Our target was the toxin component of a toxin-antitoxin system from Actinomycetes. The site on it spanned helix, strand and loop, mixing hydrophobic side chains with polar and charged ones.

Here is the target sequence: MGFLKSAWKHGFTREDIDHALNNPVTVHYFDGYVIVVGPSRSGHLIEVGVNDDDFVFHAMSAREKFLRRN

And here is the antibody Fv we started from: VH: EVQLVESGGGLVKPGGSLRLSCAASGFTFSNRDMHWVRQTPEKRLEWVATISRFTGKTYFPDSVKGRFTISRDNAKNSLYLQMNSLRAEDTAVYYCAREALFYTYSNNYAMDVWGQGTTVTVSS VL: DIVMTQTPLSLSVTPGQPASISCKSSQRLLDSDGYTGLNWYLQKPGQSPQLLIYYASNRFSGVPDRFSGSGSGTDFTLKISRVEAEDVGVYYCMQSLELPLTFGGGTKVEIK

Predicted starting complex, target first:
């Protein structure tokens, strides 16, 4: 478990990513990874990608497609 | 209040199988990594299995790998341990335990809540 | 696997006196983020283990301040500044740096 270098690409801190993962709003399942949507420490919704090896590989402002309810 | 309650322990012969259950309440079960830890008759603690919260990835020590399976049912707030090909050395009290939220994706585990345990005895 | 060695195996303490428990690991427990993967648990008689200390020195929520953890590298210590009757039980260290997670053999603390 851990963080890949790509997790830092959009400038979110470890603490903001941890906050989002500890307070998930939605989880979206894909082949080979999941996207967890949750708030940063300031309340801004971010999307966090976690691969099948339990590495965080992605974090950015949540895109609208992950904010829709079905 | 936060609770973990194990069940399913009993007496089983070597080579047999047993399925343990852990019922969780008082917290968001789907948001926590979960563990099984056993305590031998000699009072040694041994980690047995981990299942991650989002991906469901499972982890085992070599001593049980291939014989034990860990699973979770988030809709039922339940954790399971399927134990196959049981041996005398598997005799122990089995605890389920909840991962603390100090780190999300780190190898630095800390188990902040433990159940009361369920006893498994493997004997001829 | 990381081997965890606790000393002493048992400790008999007069109430109100300090106690000290040693835990040694077969390799360093420092992770890449600077955290030390060493936890302490107490198992009181007839109970399941409970978390006391995480990351070598942080007290878990609700743990009295008479408990303190210290150490770095491979040598770790749990201290109880004034032992009370409720502190009786078996203390375990655990390394969490890498899988498999491994525990020390335990230290039994009794009141004399």
């Amino acid at each position: 478990m851990g963080f890949l270098k790509s997790a830092w690409k959009h400038g979110f801190t470890r603490e903001d990513i941890d906050h989002a993962l500890n307070n998930p709003v939605t989880v979206h399942y894909f082949d080979g990874y999941v996207i967890v949507v949750g708030p940063s420490r300031s309340g801004h919704l971010i999307e966090v990608g976690v691969n099948d090896d339990d590495f965080v590989f992605h974090a950015m402002s949540a895109r609208e497609k992950f904010l829709r309810r079905n | 209040e936060v609770q973990l309650v194990e069940s399913g322990g009993g007496l089983v012969k070597p080579g047999g199988s047993l399925r343990l259950s852990c019922a969780a309440s008082g917290f968001t079960f789907s948001n926590r990594d979960m563990h099984w830890v056993r305590q031998t008759p000699e009072k040694r603690l041994e980690w047995v299995a981990t299942i991650s919260r989002f991906t469901g990835k499972t982890y085992f020590p070599d001593s049980v790998k291939g014989r034990f399976t860990i699973s979770r049912d988030n809709a039922k707030n339940s954790l399971y341990l399927q134990m196959n090909s049981l041996r005398a050395e598997d005799t122990a009290v089995y605890y389920c335990a909840r991962e603390a939220l100090f780190y999300t994706y780190s190898n630095n585990y800390a188990m902040d809540v433990w159940g009361q345990g369920t006893t498994v005895t493997v004997s001829s | 696997d990381i081997v965890m060695t606790q000393t002493p195996l048992s400790l008999s303490v007069t109430p109100g006196q300090p106690a000290s428990i040693s835990c040694k690991s077969s390799q360093r427990l420092l992770d890449s983020d600077g955290y030390t993967g060493l936890n302490w648990y107490l198992q009181k008689p007839g109970q399941s283990p409970q978390l006391l200390i995480y990351y070598a020195s942080n007290r878990f929520s609700g743990v009295p301040d008479r408990f303190s953890g210290s150490g770095s590298g491979t040598d770790f210590t749990l201290k109880i500044s004034r032992v009370e009757a409720e502190d009786v039980g078996v203390y375990y260290c655990m390394q969490s740096l890498e899988l498999p997670l491994t525990f020390g053999g335990g230290t039994k603390v009794e009141i004399k």

Antibody residues carry H: or L: for the heavy or light chain and are numbered sequentially along each, while target residues have no prefix. Nothing was measured at the bench: the structures were predicted, and each outcome came from a model's assessment of the interface.

At the start, H:F54 in CDR-H2 lay on a hydrophobic patch of L21, P24, V27 and V36, while its loop neighbours engaged N22, D53 and D54. Each design was built on, and compared with, the best so far, which I'll call the template.

## Design 1

H:R53->S with H:Y105->W ranked far worse. H:R53 had hydrogen-bonded to N22, and H:Y105, in CDR-H3, had rested against M1, L21, V50 and V56. Serine may have been too short or tryptophan too bulky, but the model could not place this antibody reliably, leaving us no new contacts to inspect.

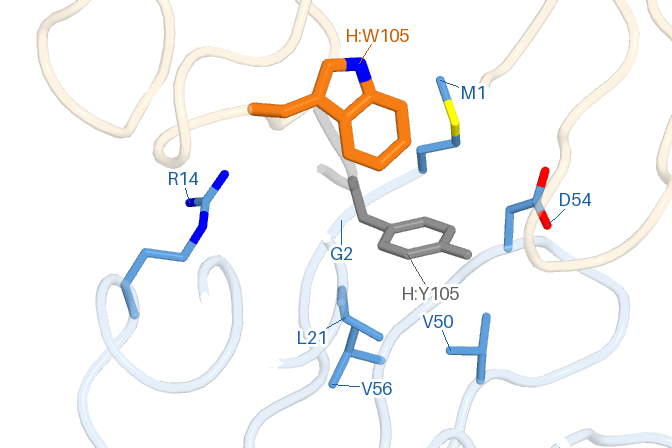
H:Y105->W is laid onto the template's pose, with the old side chain gray, the new one orange, and target residues including M1, L21 and V50 blue. These views use one predicted model apiece and draw its polar contacts as dashes; the text counts only contacts that most of the models share.

## Design 2

Pairing H:Y105->D with H:N108->G was predicted to be very damaging, and no dependable pose emerged. A small charged group replaced a ring that had covered hydrophobic surface. That was a plausible cost, although glycine could also have loosened the loop, even though H:N108 had made no lasting contact.

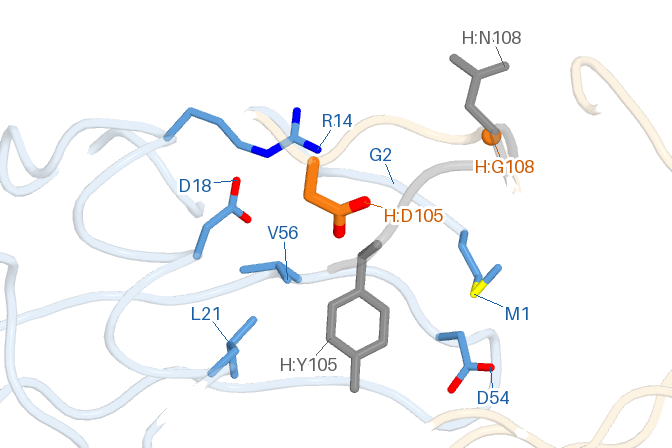
H:Y105->D and H:N108->G are overlaid on the template's pose near M1, D18 and L21.

## Design 3

With H:Y59->W and H:L101->V, the antibody was much less likely to bind, by the model, and its placement was uncertain. Tryptophan lacked the hydroxyl suited to H:Y59's hydrogen bond with D54, and valine shortened a side chain that had leaned on N22. Either could have mattered.

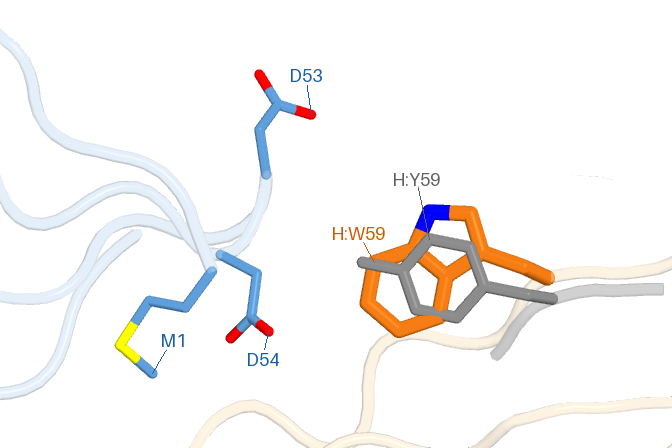
H:Y59->W appears beside M1, D53 and D54.

## Design 4

H:F54->Y with H:S106->G ranked better. The tyrosine kept the ring's contacts with L21, P24, V27 and V36 and added a hydrogen bond to the backbone of L21. H:S106 had only grazed M1 and R14, and glycine made no stable contact. The new bond was the likeliest explanation, though a more flexible CDR-H3 may have helped. Both replacements entered the template.

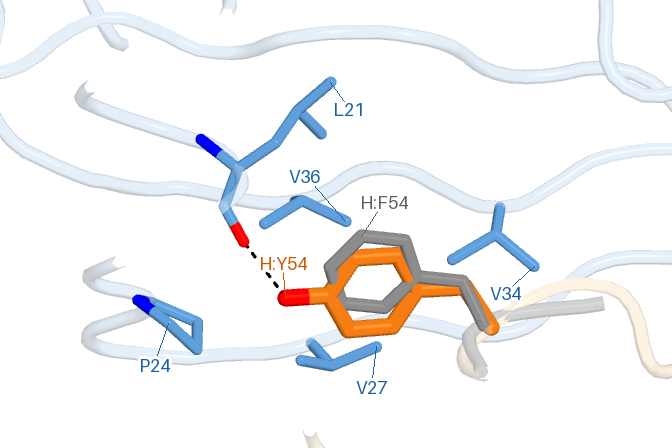
H:F54->Y is shown among L21, P24, V27, V34 and V36.

## Design 5

The combination of H:S52->Y and H:G106->I was far inferior by the score and gave no trustworthy pose. Little H:S52 had hydrogen-bonded to D54, and a tyrosine there may not have fitted. Isoleucine, for its part, could have restricted the loop where glycine had left it free.

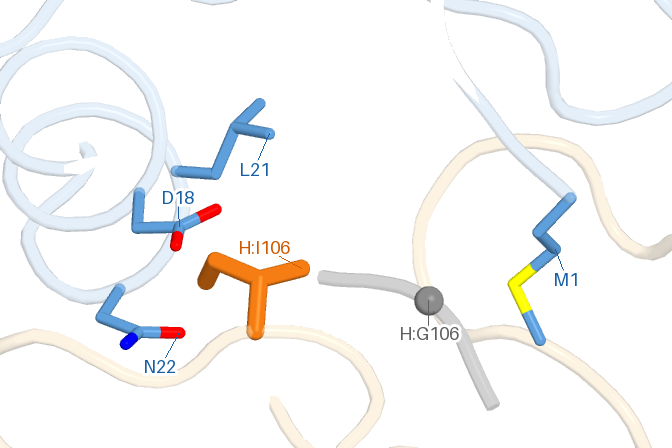
H:G106->I is superimposed on the template's pose near M1, D18, L21 and N22.

## Design 6

H:Y54->F together with H:N108->D ranked worse. Phenylalanine covered the same patch but gave up the hydrogen bond to L21. Neither residue at H:108 held on to the target, so I suspect the missing hydroxyl, without excluding an effect of the added charge.

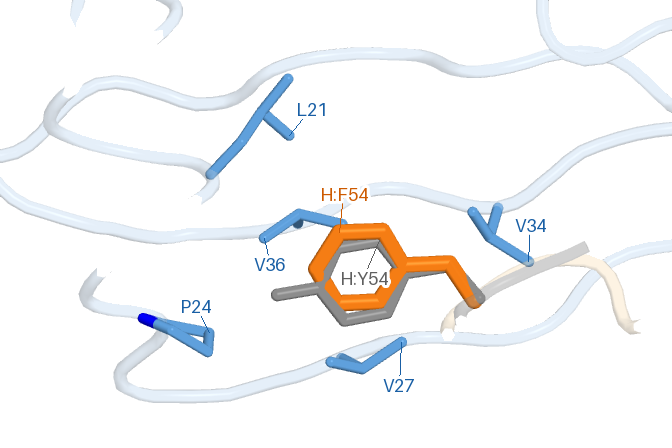
H:Y54->F is seen against L21, P24, V27 and V36.

## Design 7

Next came H:Y54->R and L:S32->T, a pair predicted to be severely damaging. The model found no convincing arrangement. L:S32 had lacked any regular contact, whereas H:Y54 had covered the hydrophobic patch, probably a poor home for a flexible, charged arginine.

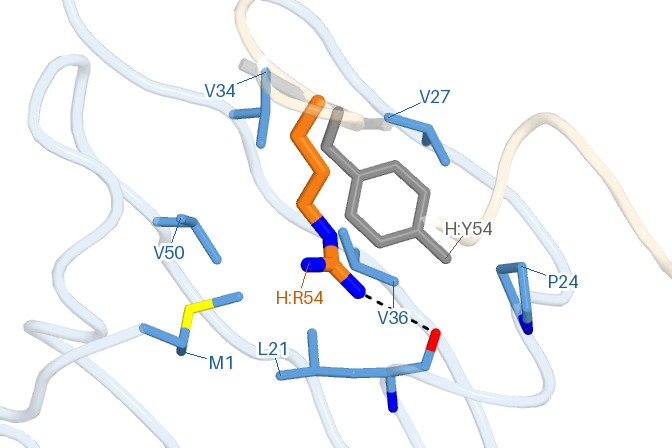
H:Y54->R is drawn with L21, P24, V27, V36 and V50.

## Design 8

H:K57->R with H:Y105->D was predicted to be tolerated, ranking about level, and the template stayed. Arginine preserved lysine's salt bridge to D53 and its packing against D53 and D54. In this template H:Y105 only brushed R14 and D18, as did the aspartate, which may explain the contrast with design 2. Elsewhere, H:N31 gained a hydrogen bond to the N22 backbone, and H:R53 settled against L21.

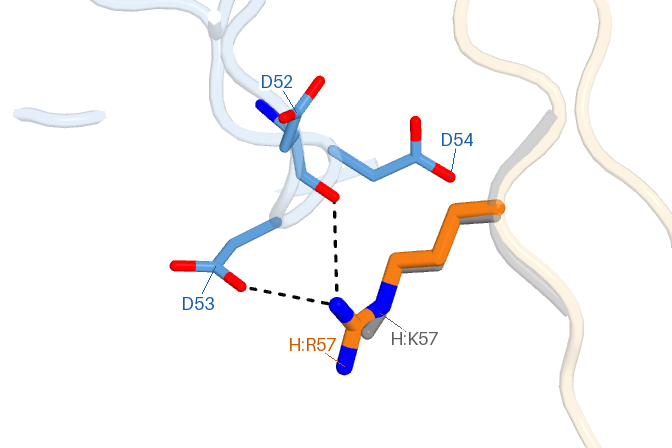
H:K57->R is shown alongside D52, D53 and D54.

## Design 9

After H:N31->L and H:S52->A, the design was less likely to bind, by the model. Leucine, in CDR-H1, touched P24 just as asparagine had. Alanine, however, lost serine's hydrogen bond and scarcely reached D54, suggesting that this carboxylate preferred a small hydroxyl partner.

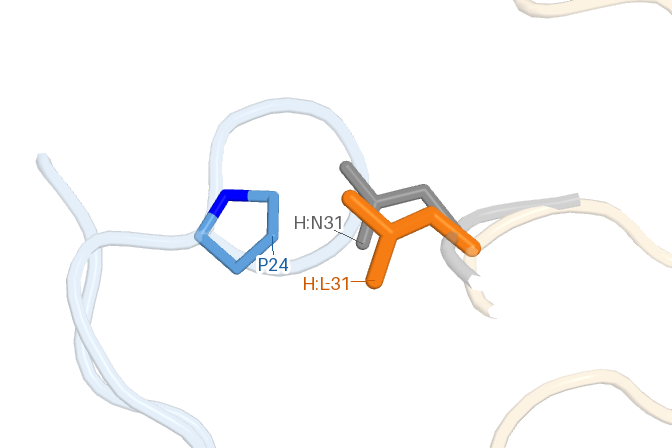
H:N31->L appears next to P24.

## Design 10

H:Y54->V plus H:K57->L ranked much worse, with no reliable pose. Valine offered neither tyrosine's broad ring nor its hydroxyl, and leucine removed the positive charge that had paired with D53. The hydrophobic and acidic parts of the site may both have lost a partner.

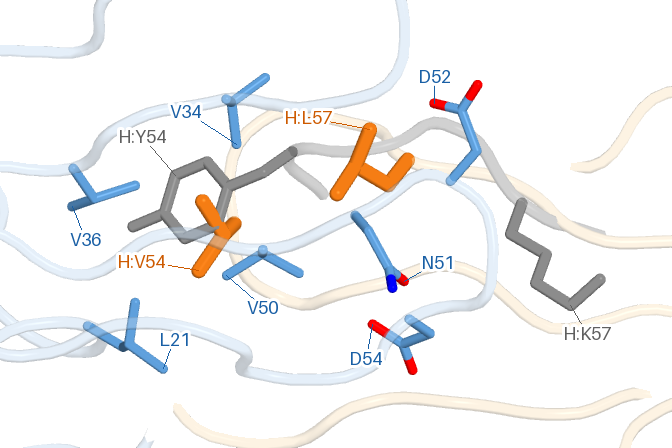
H:Y54->V and H:K57->L are pictured with L21, V36, V50, D52 and D54.

## Design 11

The combination of H:L101->H and L:L99->R was superior by the score. Leucine had simply rested against N22, while histidine kept that contact and added a hydrogen bond, a sensible match for an amide. H:N31 also gained a bond to the N22 backbone, and H:R53 packed against L21.

Position L:99 had no persistent contact before or after. The contacts therefore pointed to histidine, though it was never tried alone. Both replacements were carried into the template.

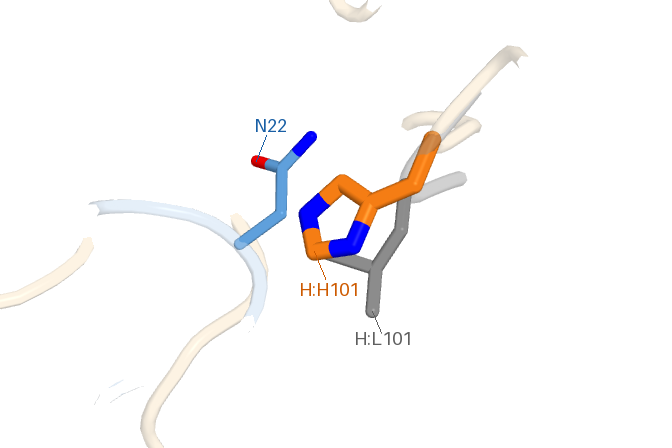
H:L101->H is shown beside N22.

## Design 12

H:Y54->F and H:Y105->F were together predicted to be strongly damaging. Position H:54 lost its bond to L21 and its contact with P24, and H:T55 came away from V50. Position H:105 stayed marginal, skimming R14 and D18 instead of E15 and D18. H:K57 regained a salt bridge to D53, absent from this template, which apparently did not compensate.

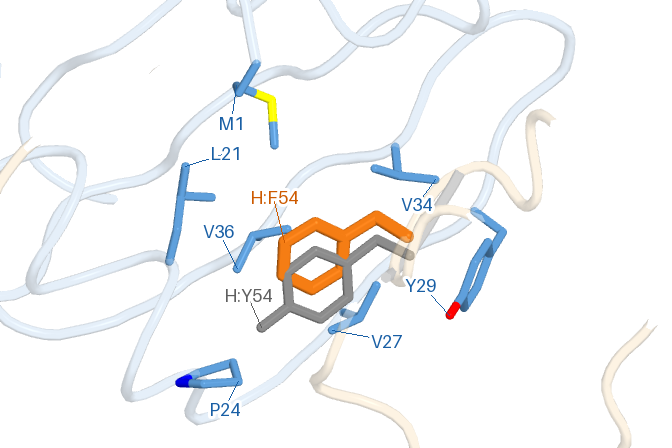
H:Y54->F is displayed with L21, P24, V27, Y29 and V36.

## Design 13

With H:R32->H and H:Y105->F, the design ranked far worse. Local contacts explained little, since H:32 had no firm partner either way and H:105 remained at the fringe, near D18. H:H101 did lose its hydrogen bond to N22, so the harm may have been indirect.

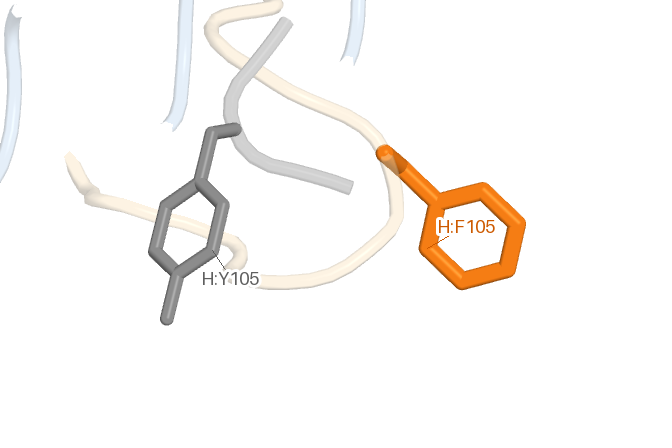
H:Y105->F is shown with the template laid onto the new pose and no target residue near enough to draw.

## Design 14

H:Y54->F, this time with H:T58->K, was inferior by the score. Again the L21 bond and P24 contact disappeared, along with H:T55's contact with V50, while H:58 stayed disengaged. The H:K57 salt bridge returned, and a new hydrogen bond from the H:Y105 backbone to D18 may have softened the loss.

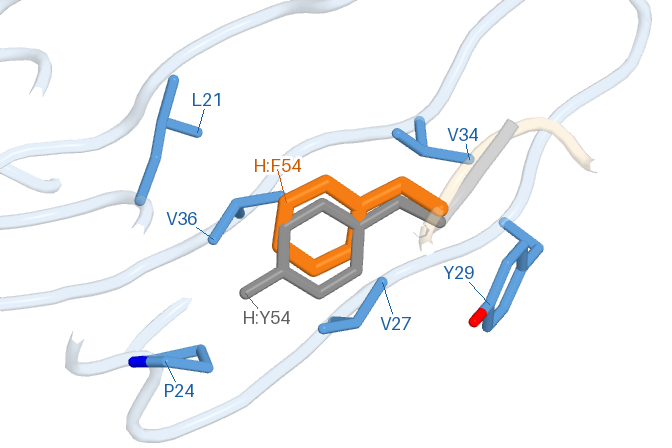
H:Y54->F sits among L21, P24, V27, V34 and V36.

## Design 15

Combining H:Y54->F with H:N107->S left the antibody far less likely to bind, by the model. Phenylalanine again lacked the L21 bond and P24 contact, though H:K57 paired with D53. H:N107 had lightly touched M1, R14 and D18, and serine no longer reached D18. These modest changes did not fully explain so large a drop.

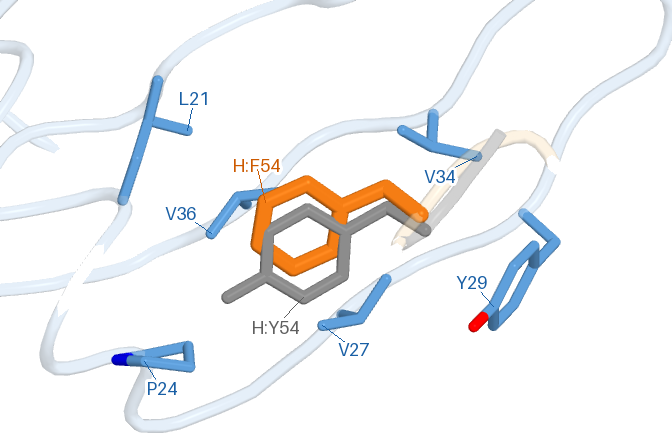
H:Y54->F is viewed with L21, P24, Y29 and V36.

## Design 16

H:N31->L with H:K57->Y was greatly inferior by the score, and the model could not settle on a pose. Leucine's side chain could not reproduce H:N31's hydrogen bond to the N22 backbone. Tyrosine put a bulky neutral ring where lysine had lain along D53 and D54, probably a poorer match for those acids.

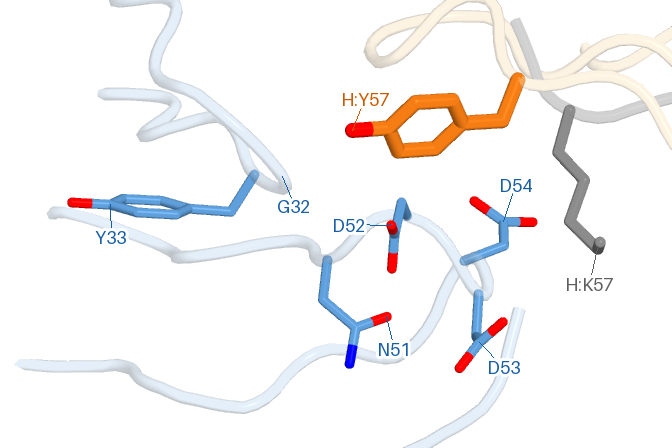
H:K57->Y is drawn near N51, D52, D53 and D54.

## Design 17

H:Y54->F accompanied by H:Y105->D ranked far worse. The L21 bond and P24 contact were lost, while H:K57 recovered its salt bridge. The new aspartate also sat close to D18, so repulsion between like charges, not evident in design 8, may have added to the cost.

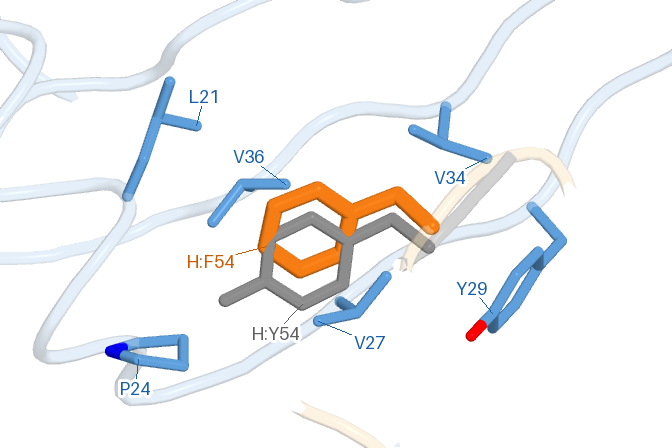
H:Y54->F is shown facing L21, P24, V27 and V36.

## What the target wanted

The best overall was design 11, carrying H:F54->Y, H:S106->G, H:L101->H and L:L99->R. It ranked far better than the starting antibody, and its interface was predicted with moderate confidence.

Here is its sequence: VH: EVQLVESGGGLVKPGGSLRLSCAASGFTFSNRDMHWVRQTPEKRLEWVATISRYTGKTYFPDSVKGRFTISRDNAKNSLYLQMNSLRAEDTAVYYCAREAHFYTYGNNYAMDVWGQGTTVTVSS VL: DIVMTQTPLSLSVTPGQPASISCKSSQRLLDSDGYTGLNWYLQKPGQSPQLLIYYASNRFSGVPDRFSGSGSGTDFTLKISRVEAEDVGVYYCMQSLERPLTFGGGTKVEIK

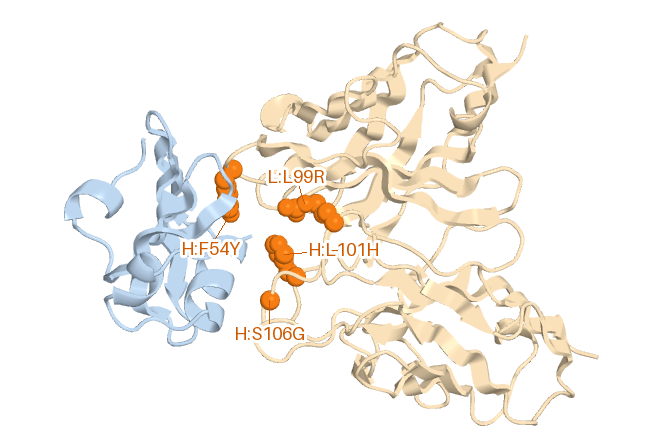
The whole final complex has the target in pale blue, the antibody in pale orange, and side chains that differ from the start as orange spheres.

So what should we take away? Replacements always came in pairs, so each lesson about a single position is an inference. Most consistently, the predictions favored tyrosine at H:54, with a ring for L21, P24, V27 and V36 and a hydroxyl for the L21 backbone. Every design that exchanged it for phenylalanine, valine or arginine fell behind.

Around that anchor they favored polar partners. N22 was met by asparagine at H:31, arginine at H:53 and histidine at H:101. D54 took hydrogen bonds from H:S52, H:T55 and H:Y59, while lysine or arginine at H:57 suited the acidic D53 and D54. From the light chain, L:D33 paired with R14 and L:Y35 hydrogen-bonded to E15.

The predictions disfavored designs that enlarged H:52 or removed its hydroxyl, or that neutralized H:57. Changing H:Y105 was tolerated only once, and an acid there risked repelling D18. Overall, they favored an aromatic ring on the hydrophobic patch, flanked by intact hydrogen bonds to N22 and D54.